# Antibody candidates against a *Bartonella* phage related protein

Target R36 was the most distinctive feature of this site: a long, positively charged side chain among the nonpolar side chains of M33, L37 and L29. A binder here had to cover greasy surface and still live with charge, because E24, E35 and R44 were also close by. The target was the phage related protein from *Bartonella*, possibly one domain of it. The binder was an antibody Fv, with a heavy chain (HC) and a light chain (LC), each numbered sequentially from its first residue.

All structures and all effects on binding were computed with a structure prediction model; none were measured.

Target sequence: MKADMDKIIREEARLIILKGLACERSETLSSAMIERLLYSYGIRRDRDFVHNELSWMEDQGAVTLKQMGSVFLRR

Starting design: VH: EVQLQQSGPELEKPGASVKISCMASGYTFTQSFMNWVKQSNGKSLEWIGNILPLMSTTRYNQKFKDKATLTVDKSSSTAYMQLKSLTSEDSAVYYCARESDDSDVGGALDYWGQGTSVTVSS VL: DIVMTQSPATLSVTPGDRVSLSCRASQSIGTNLHWYQQKSHESPRLLIKYASESVIPSRFSGSGSGSDFTLSINSVEPEDVGVYYCQNNTGDTVTFGSGTKLEIK

In silico complex, binder last:
Amino acid sequence: MKADMDKIIREEARLIILKGLACERSETLSSAMIERLLYSYGIRRDRDFVHNELSWMEDQGAVTLKQMGSVFLRR
Amino acid sequence: EVQLQQSGPELEKPGASVKISCMASGYTFTQSFMNWVKQSNGKSLEWIGNILPLMSTTRYNQKFKDKATLTVDKSSSTAYMQLKSLTSEDSAVYYCARESDDSDVGGALDYWGQGTSVTVSS
Amino acid sequence: DIVMTQSPATLSVTPGDRVSLSCRASQSIGTNLHWYQQKSHESPRLLIKYASESVIPSRFSGSGSGSDFTLSINSVEPEDVGVYYCQNNTGDTVTFGSGTKLEIK
Repeated sequence: MKADMDKIIREEARLIILKGLACERSETLSSAMIERLLYSYGIRRDRDFVHNELSWMEDQGAVTLKQMGSVFLRR
Repeated sequence: EVQLQQSGPELEKPGASVKISCMASGYTFTQSFMNWVKQSNGKSLEWIGNILPLMSTTRYNQKFKDKATLTVDKSSSTAYMQLKSLTSEDSAVYYCARESDDSDVGGALDYWGQGTSVTVSS
Repeated sequence: DIVMTQSPATLSVTPGDRVSLSCRASQSIGTNLHWYQQKSHESPRLLIKYASESVIPSRFSGSGSGSDFTLSINSVEPEDVGVYYCQNNTGDTVTFGSGTKLEIK
């Protein structure tokens, strides 16, 4: 079902974002870099998708969103 | 300033392997795709593939997926391309080129290495 | 797969001429088209990105969108001798045209 595929893609995107943040020494990535990272995994979604996922992850306490689109890993 | 310094010329026998390096400086190595391009007979350009160093995610031109292997060493800001099972058709100049990060989609190749000549002799 | 077709293959001109080099994509690519110059014994150099965005102010300008693109040289100089390539990057695949060789009579 389309709804099930969208959930899978969102969950995969979230895992990739967390792994990318963990791989970066500063544990910080820009939203633009996150888009490129997702793109390299074949997740070709627009900025709204990425921002919605980051907002959801912040609401869950996994990341912190800074001004100008910086994303910081929250432990 | 961005610089891409490639390893020197290679002369190899058919069936051998070669590993070409591309040392990057002047930018954050993890933030840009590194592309590899083959130039045959000083004219035709063929894209081999790219790699995003952050997590070593790769993409290959299907023509080259069984020929080339792309890797990186983040600690030295160096990208590598290994070519295996060399034949005379692999004789060419090989370039590394950085992809610009100013688009949501694929970018231009804004900085190029000097090229590495590979010659496969009989 | 996208095929990039460049024409003419060779262009012989007189210094001072305004010239145009053509690149056609086999399907619409929006403005995702870049132009490179390669002089003899040198690496390619980016001239124009995204169809019309000049990398360095120069006599080179780009135009077009969709499937038909043009690189224009306002007034050709002897130093412009070389091969010019168009290139598309879908984010999945990078494709080059076969090149246009520019030479001076």

In the starting model, HC L52, L54 and M55 covered the nonpolar part of the target around M33 and L37. HC F33 lay against target R36 and S40, HC T30 hydrogen-bonded to target E24, and HC T57 did the same with target S40. On the other chain, LC D92 formed a salt bridge with target R44. This design was the first parent. Each candidate was compared with the parent of the moment and replaced it only if it was predicted to bind better.

## HC F33L

The first candidate carried the mutation F33L in the first heavy-chain loop. It gave a predicted loss, and the parent was kept. HC F33 had contacted target R36 and S40, whereas the model did not place L33 with confidence, so its new contacts could not be read. A likely reason is that leucine lacked the aromatic ring, a flat surface that suits an arginine side chain.

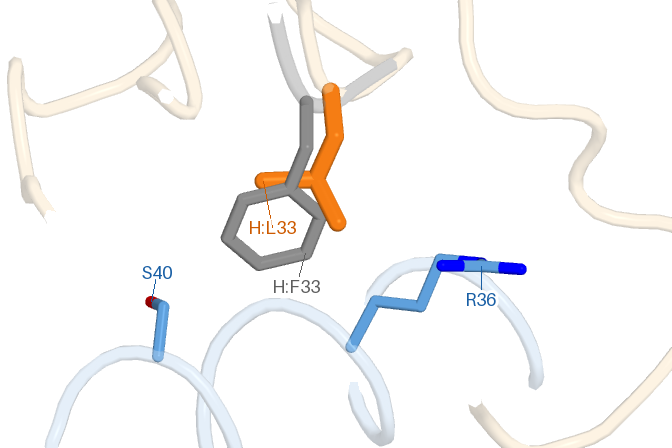
Close-up of HC F33L near target R36 and S40, with the old side chain in gray, the new one in orange and the target's residues in blue. Only one of the repeated predictions is pictured each time, with dashes for its possible hydrogen bonds; a bond that most other predictions lack is treated as absent in the text.

## HC D101L with HC S103N

Two mutations in the third heavy-chain loop came next, D101L and S103N. Together they brought a predicted gain, and this candidate became the parent. HC D101 had rested against target R36; L101 instead made a hydrogen bond to R36 through its own backbone. HC S103 had made only slight contact with R36, while N103 lay against target R47. Nearby, HC V105 gained contact with target Y39, and HC D104 no longer sat close to the like-charged target E35. One contact was lost, the hydrogen bond from HC R59 to the backbone of target Y39. Relief of the repulsion at E35 may have helped, but the two mutations were not tested apart.

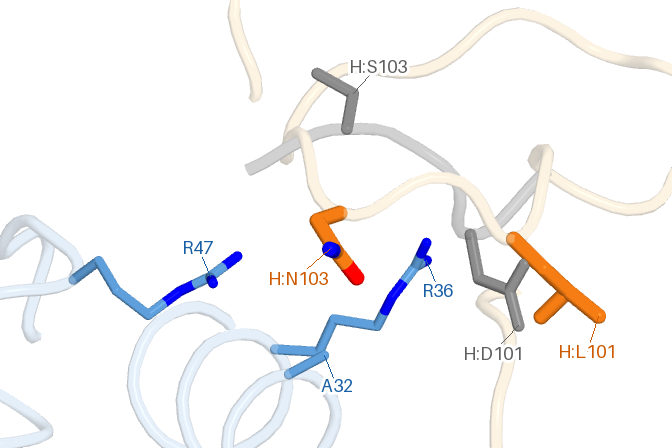
Close-up of HC D101L and S103N near target A32, R36 and R47.

## HC T30Y with HC L52H

This candidate combined T30Y in the first heavy-chain loop with L52H in the second. The result was a large predicted loss, so the parent stayed. HC T30 had hydrogen-bonded to target E24, and HC L52 had covered target M33, R36, L37 and S40. Neither replacement was placed confidently. Histidine is more polar than leucine and probably suited the nonpolar surface of M33 and L37 less well, though the share of each mutation in the loss is unknown.

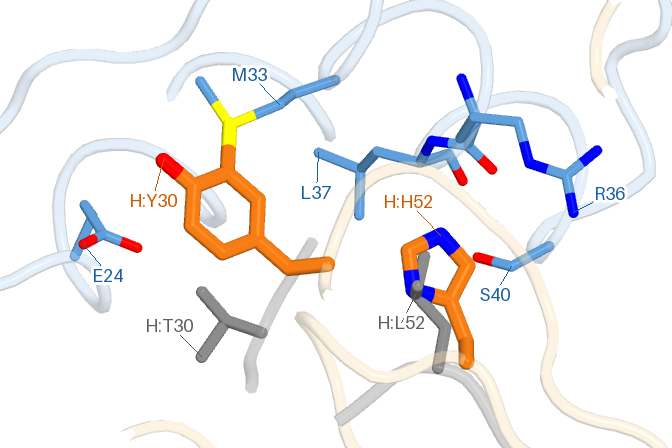
Close-up of HC T30Y and L52H near target E24, M33, R36, L37 and S40.

## HC Q31L with HC S100D

Q31L, in the first heavy-chain loop, was paired with S100D in the third. A predicted loss followed, and the parent was retained. HC Q31 had touched target M33; L31 kept that contact and also reached target E24. HC S100 had only brushed target R36, and D100 formed a backbone hydrogen bond to it. Against these additions, HC L54 lost its contact with target L29. The contacts do not clearly explain the result, although a nonpolar leucine beside the charged E24 is one possible weakness.

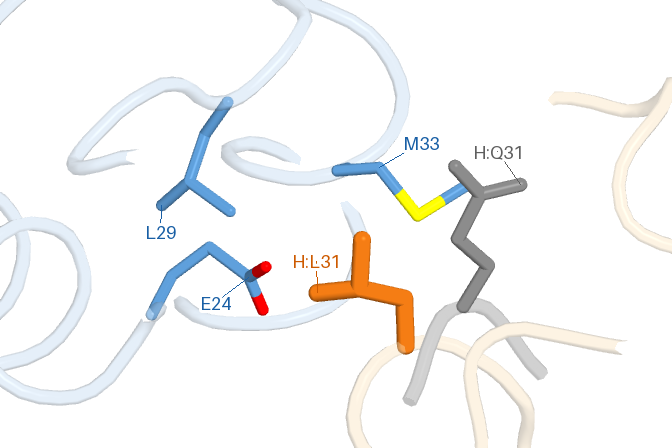
Close-up of HC Q31L near target E24, L29 and M33.

## HC F33R with LC T90E

Here F33R returned to a position already tested, and T90E changed the third light-chain loop. The pair suffered a large predicted loss and was not carried forward. In the parent, HC F33 still lay against target R36 and S40, while LC T90 made slight contact with target Y39. The model was confident of neither new side chain. Arginine at HC 33 would have set a positive charge near the positive R36, a plausible source of repulsion, but LC T90E may have contributed too.

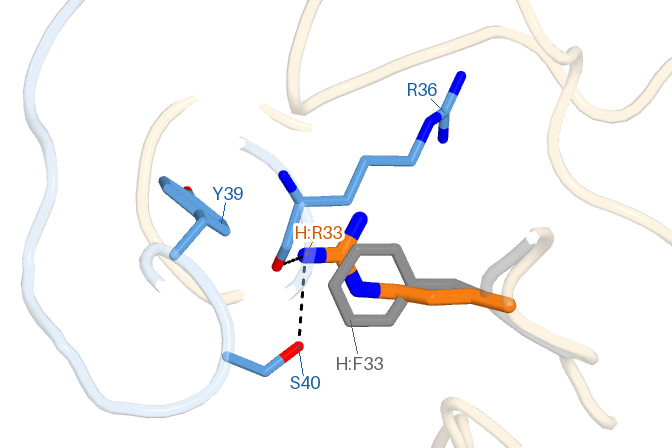
Close-up of HC F33R near target R36, Y39 and S40.

## HC E99A

The single mutation E99A, at the start of the third heavy-chain loop, produced essentially no predicted change, and the parent was kept. Neither the glutamate nor the alanine held a steady contact with the target. The lack of effect fits a side chain that took no direct part in the interface.

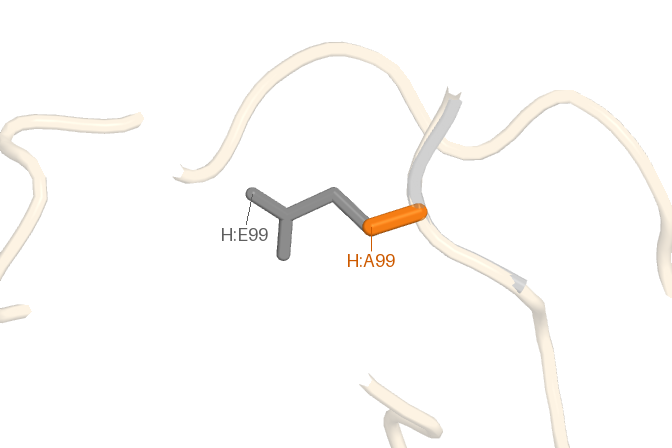
Close-up of HC E99A, with no target residue close enough to be drawn.

## HC Q31S with HC L52G

Two side chains were shortened at once in this candidate, by Q31S in the first heavy-chain loop and L52G in the second. It showed a large predicted loss, leaving the parent in place. HC Q31 had contacted target M33, and HC L52 had covered M33, R36, L37 and S40. No reliable placement emerged for either S31 or G52. Glycine has no side chain with which to replace leucine's nonpolar contact, which probably mattered, but the effect of Q31S could not be separated from it.

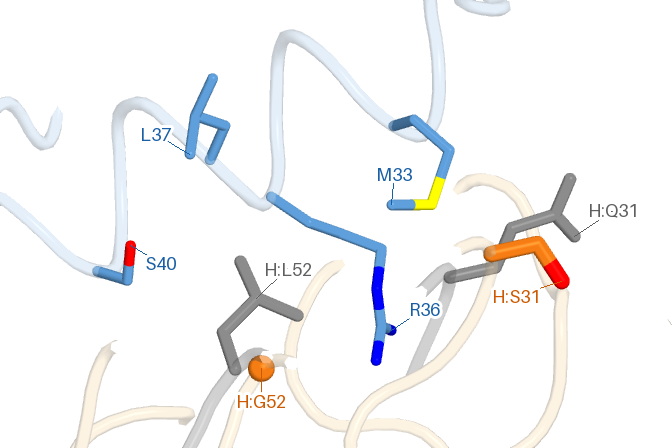
Close-up of HC Q31S and L52G near target M33, R36, L37 and S40.

## HC L54D with LC G91Y

L54D altered the second heavy-chain loop, and G91Y the third light-chain loop. The outcome was a large predicted loss, and the parent remained. HC L54 had sat among target G20, C23, E24, L29, M33 and L37. LC G91 had made only slight contact with target Y39. Both new residues lacked a confident placement. Aspartate would have brought a negative charge into a largely nonpolar pocket that also held the negative E24, so poor chemistry at HC 54 is a reasonable inference, with the part played by LC G91Y unresolved.

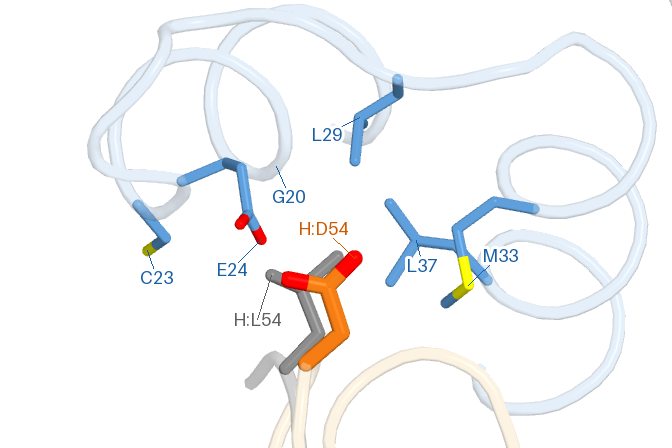
Close-up of HC L54D, laid onto the earlier design's pose, near target G20, C23, E24, L29, M33 and L37.

## HC Q31H

Q31H was tested alone in the first heavy-chain loop. It yielded a predicted gain and became the parent. HC Q31 had only lain against target M33. H31 kept that contact, added one with target L29, hydrogen-bonded to target E24, and made a backbone hydrogen bond to target R36. Histidine probably suited this spot because it could offer both a polar group to E24 and a ring to the nonpolar neighbors.

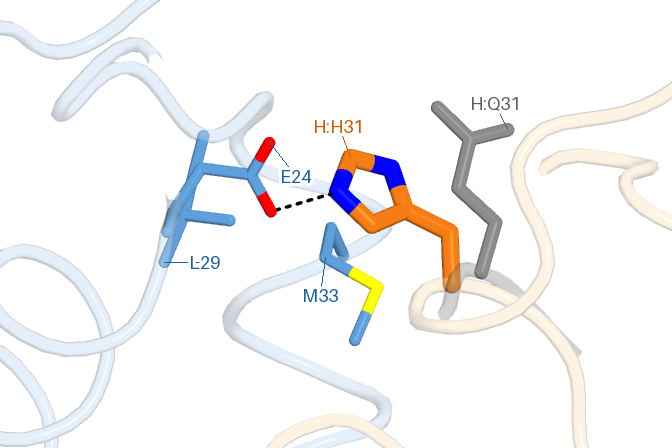
Close-up of HC Q31H near target E24, L29 and M33.

## HC L54W

L54W, a single mutation in the second heavy-chain loop, caused a large predicted loss. The parent was unchanged. HC L54 had been surrounded by target G20, C23, E24, L29, M33 and L37, and the model found no reliable position for W54. Tryptophan is nonpolar enough for such surroundings but much larger than leucine, so size was the likelier problem.

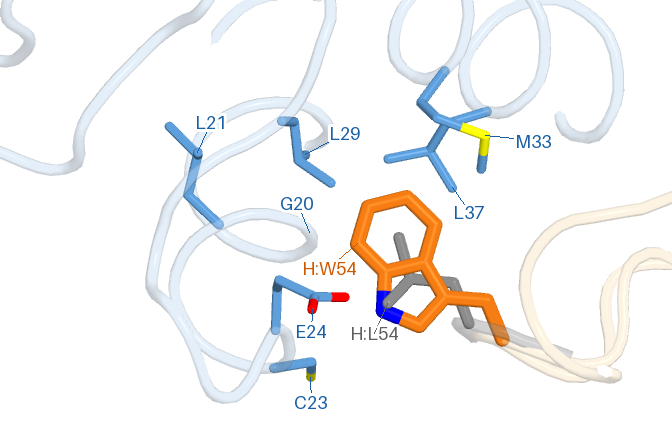
Close-up of HC L54W near target G20, L21, C23, E24, L29, M33 and L37.

## HC R59W with LC G91V

This candidate joined R59W in the second heavy-chain loop to G91V in the third light-chain loop. It achieved a large predicted gain and became the new parent. HC R59 had made only slight contact with target Y39, S40 and G42; W59 lay firmly against S40 and G42. LC G91 had grazed Y39, and V91 made a fuller contact with it. LC T90 also gained a backbone hydrogen bond to target R44. Larger nonpolar side chains at both positions probably covered more of the target, but the gain cannot be divided between them.

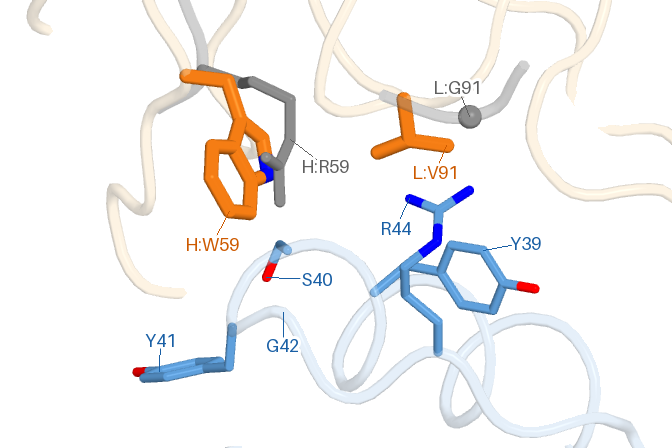
Close-up of HC R59W and LC G91V near target Y39, S40, Y41, G42 and R44.

## HC L54Y with HC L101Y

L54Y was combined with L101Y, in the second and third heavy-chain loops. A large predicted loss resulted, and the parent was kept. Some local contacts improved: Y54 hydrogen-bonded to the backbone of target G20 and touched M33, while Y101 contacted target R36 more fully than L101 had. Yet contact between HC 54 and target L37 disappeared, as did the hydrogen bond from HC H31 to E24 and the contact of HC W59 with S40. The bulk of tyrosine at HC 54 may have disturbed the surrounding fit, although L101Y could have shared in the effect.

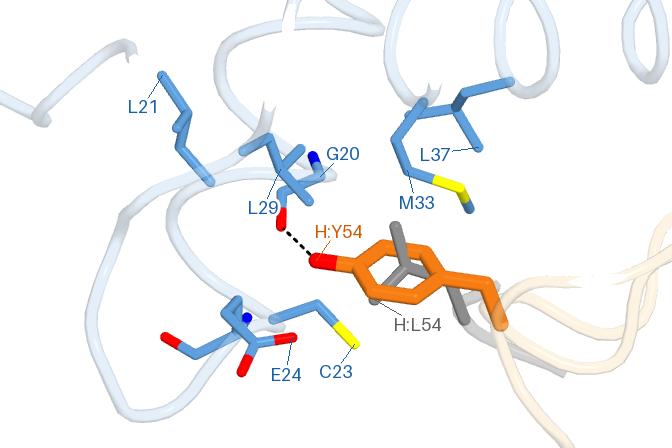
Close-up of HC L54Y near target G20, L21, C23, E24, L29, M33 and L37.

## HC H31Y

H31Y changed the first heavy-chain loop on its own. It came with a predicted loss, so H31 stayed in the parent. Y31 kept the contact with target M33 and the backbone hydrogen bond to target R36, but the hydrogen bond to target E24 was gone. That missing polar contact is the simplest explanation.

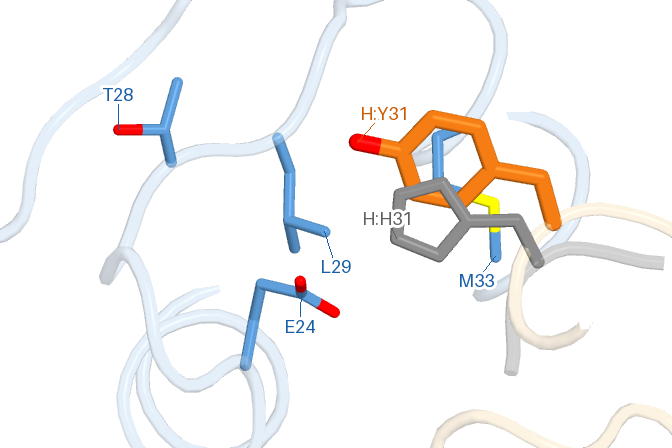
Close-up of HC H31Y near target E24, T28, L29 and M33.

## HC H31W with HC W59S

H31W in the first heavy-chain loop was joined by W59S in the second. The pair took a large predicted loss, and the parent was retained. W31 preserved the hydrogen bond to target E24 and the contact with M33, but not the backbone hydrogen bond to R36. HC T30 gained a hydrogen bond to E24. At the other position, W59 had covered target S40 and G42, whereas S59 held no steady contact. The loss of that large aromatic surface probably hurt, though H31W was not tested separately.

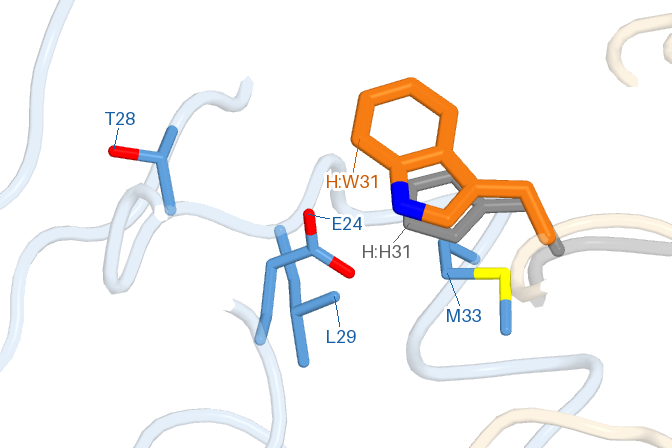
Close-up of HC H31W near target E24, T28, L29 and M33.

## HC T30R with HC V105F

T30R, in the first heavy-chain loop, accompanied V105F in the third. This candidate had a large predicted loss and did not replace the parent. R30 formed a salt bridge with target E24, where T30 had made only slight contact, and HC W59 gained a hydrogen bond to the backbone of target S40. However, F105 kept only the Y39 part of V105's contact with target E35, R36 and Y39, and HC L54 lost its contacts with C23 and E24. The larger phenylalanine may have fitted less well, but the two mutations cannot be judged apart.

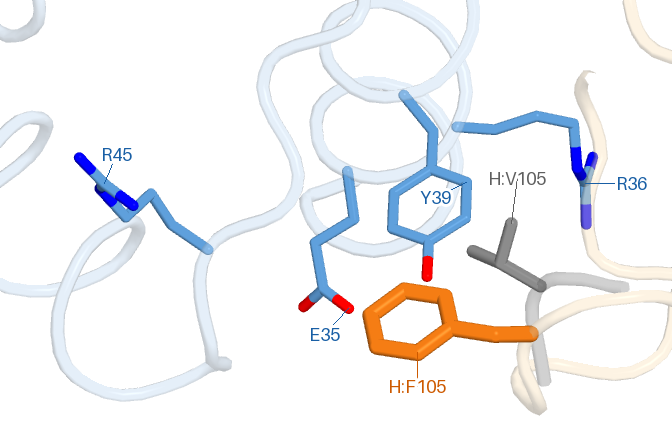
Close-up of HC V105F near target E35, R36, Y39 and R45.

## The best design

The best design was the parent established by HC R59W with LC G91V. It also carried HC D101L, S103N and Q31H, and showed a large predicted gain over the starting design.

Final design: VH: EVQLQQSGPELEKPGASVKISCMASGYTFTHSFMNWVKQSNGKSLEWIGNILPLMSTTWYNQKFKDKATLTVDKSSSTAYMQLKSLTSEDSAVYYCARESLDNDVGGALDYWGQGTSVTVSS VL: DIVMTQSPATLSVTPGDRVSLSCRASQSIGTNLHWYQQKSHESPRLLIKYASESVIPSRFSGSGSGSDFTLSINSVEPEDVGVYYCQNNTVDTVTFGSGTKLEIK

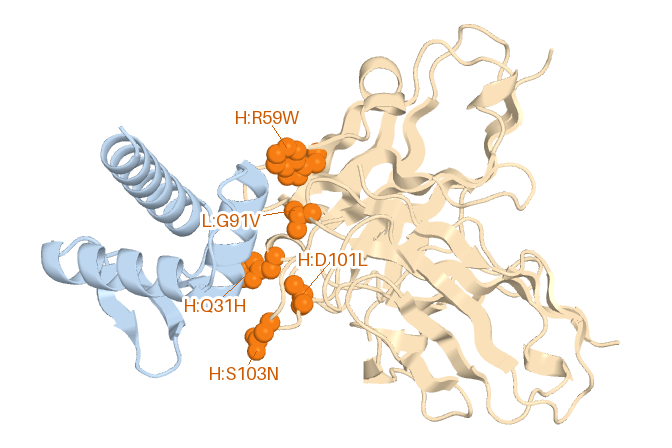
The whole final complex, with the target in pale blue, the binder in pale orange and the side chains that differ from the start as orange spheres.

## What this target wanted from a binder

The predictions favored a nonpolar center on the heavy chain. Leucine at HC 54 suited the pocket around target C23, L29 and L37: tryptophan alone brought a large predicted loss, and candidates with aspartate or tyrosine there fared as badly, though each had a second mutation. Leucine at HC 52 also looked important against M33 and L37, but histidine and glycine were tried only in pairs.

Around that center, the predictions favored an aromatic side chain at HC 33, facing R36 and S40, and histidine at HC 31, which joined contact with M33 to a hydrogen bond with E24. A large aromatic at HC 59 and a small nonpolar residue at LC 91 were favored together, over S40, G42 and Y39. LC D92 kept its salt bridge with R44 in the final model, but was never varied.

The things to avoid were charge or extra bulk at HC 54, loss of the nonpolar side chain at HC 52, and positive charge at HC 33 near R36. A new contact was not enough by itself: the salt bridge from HC R30 to E24 appeared in a candidate with a large predicted loss.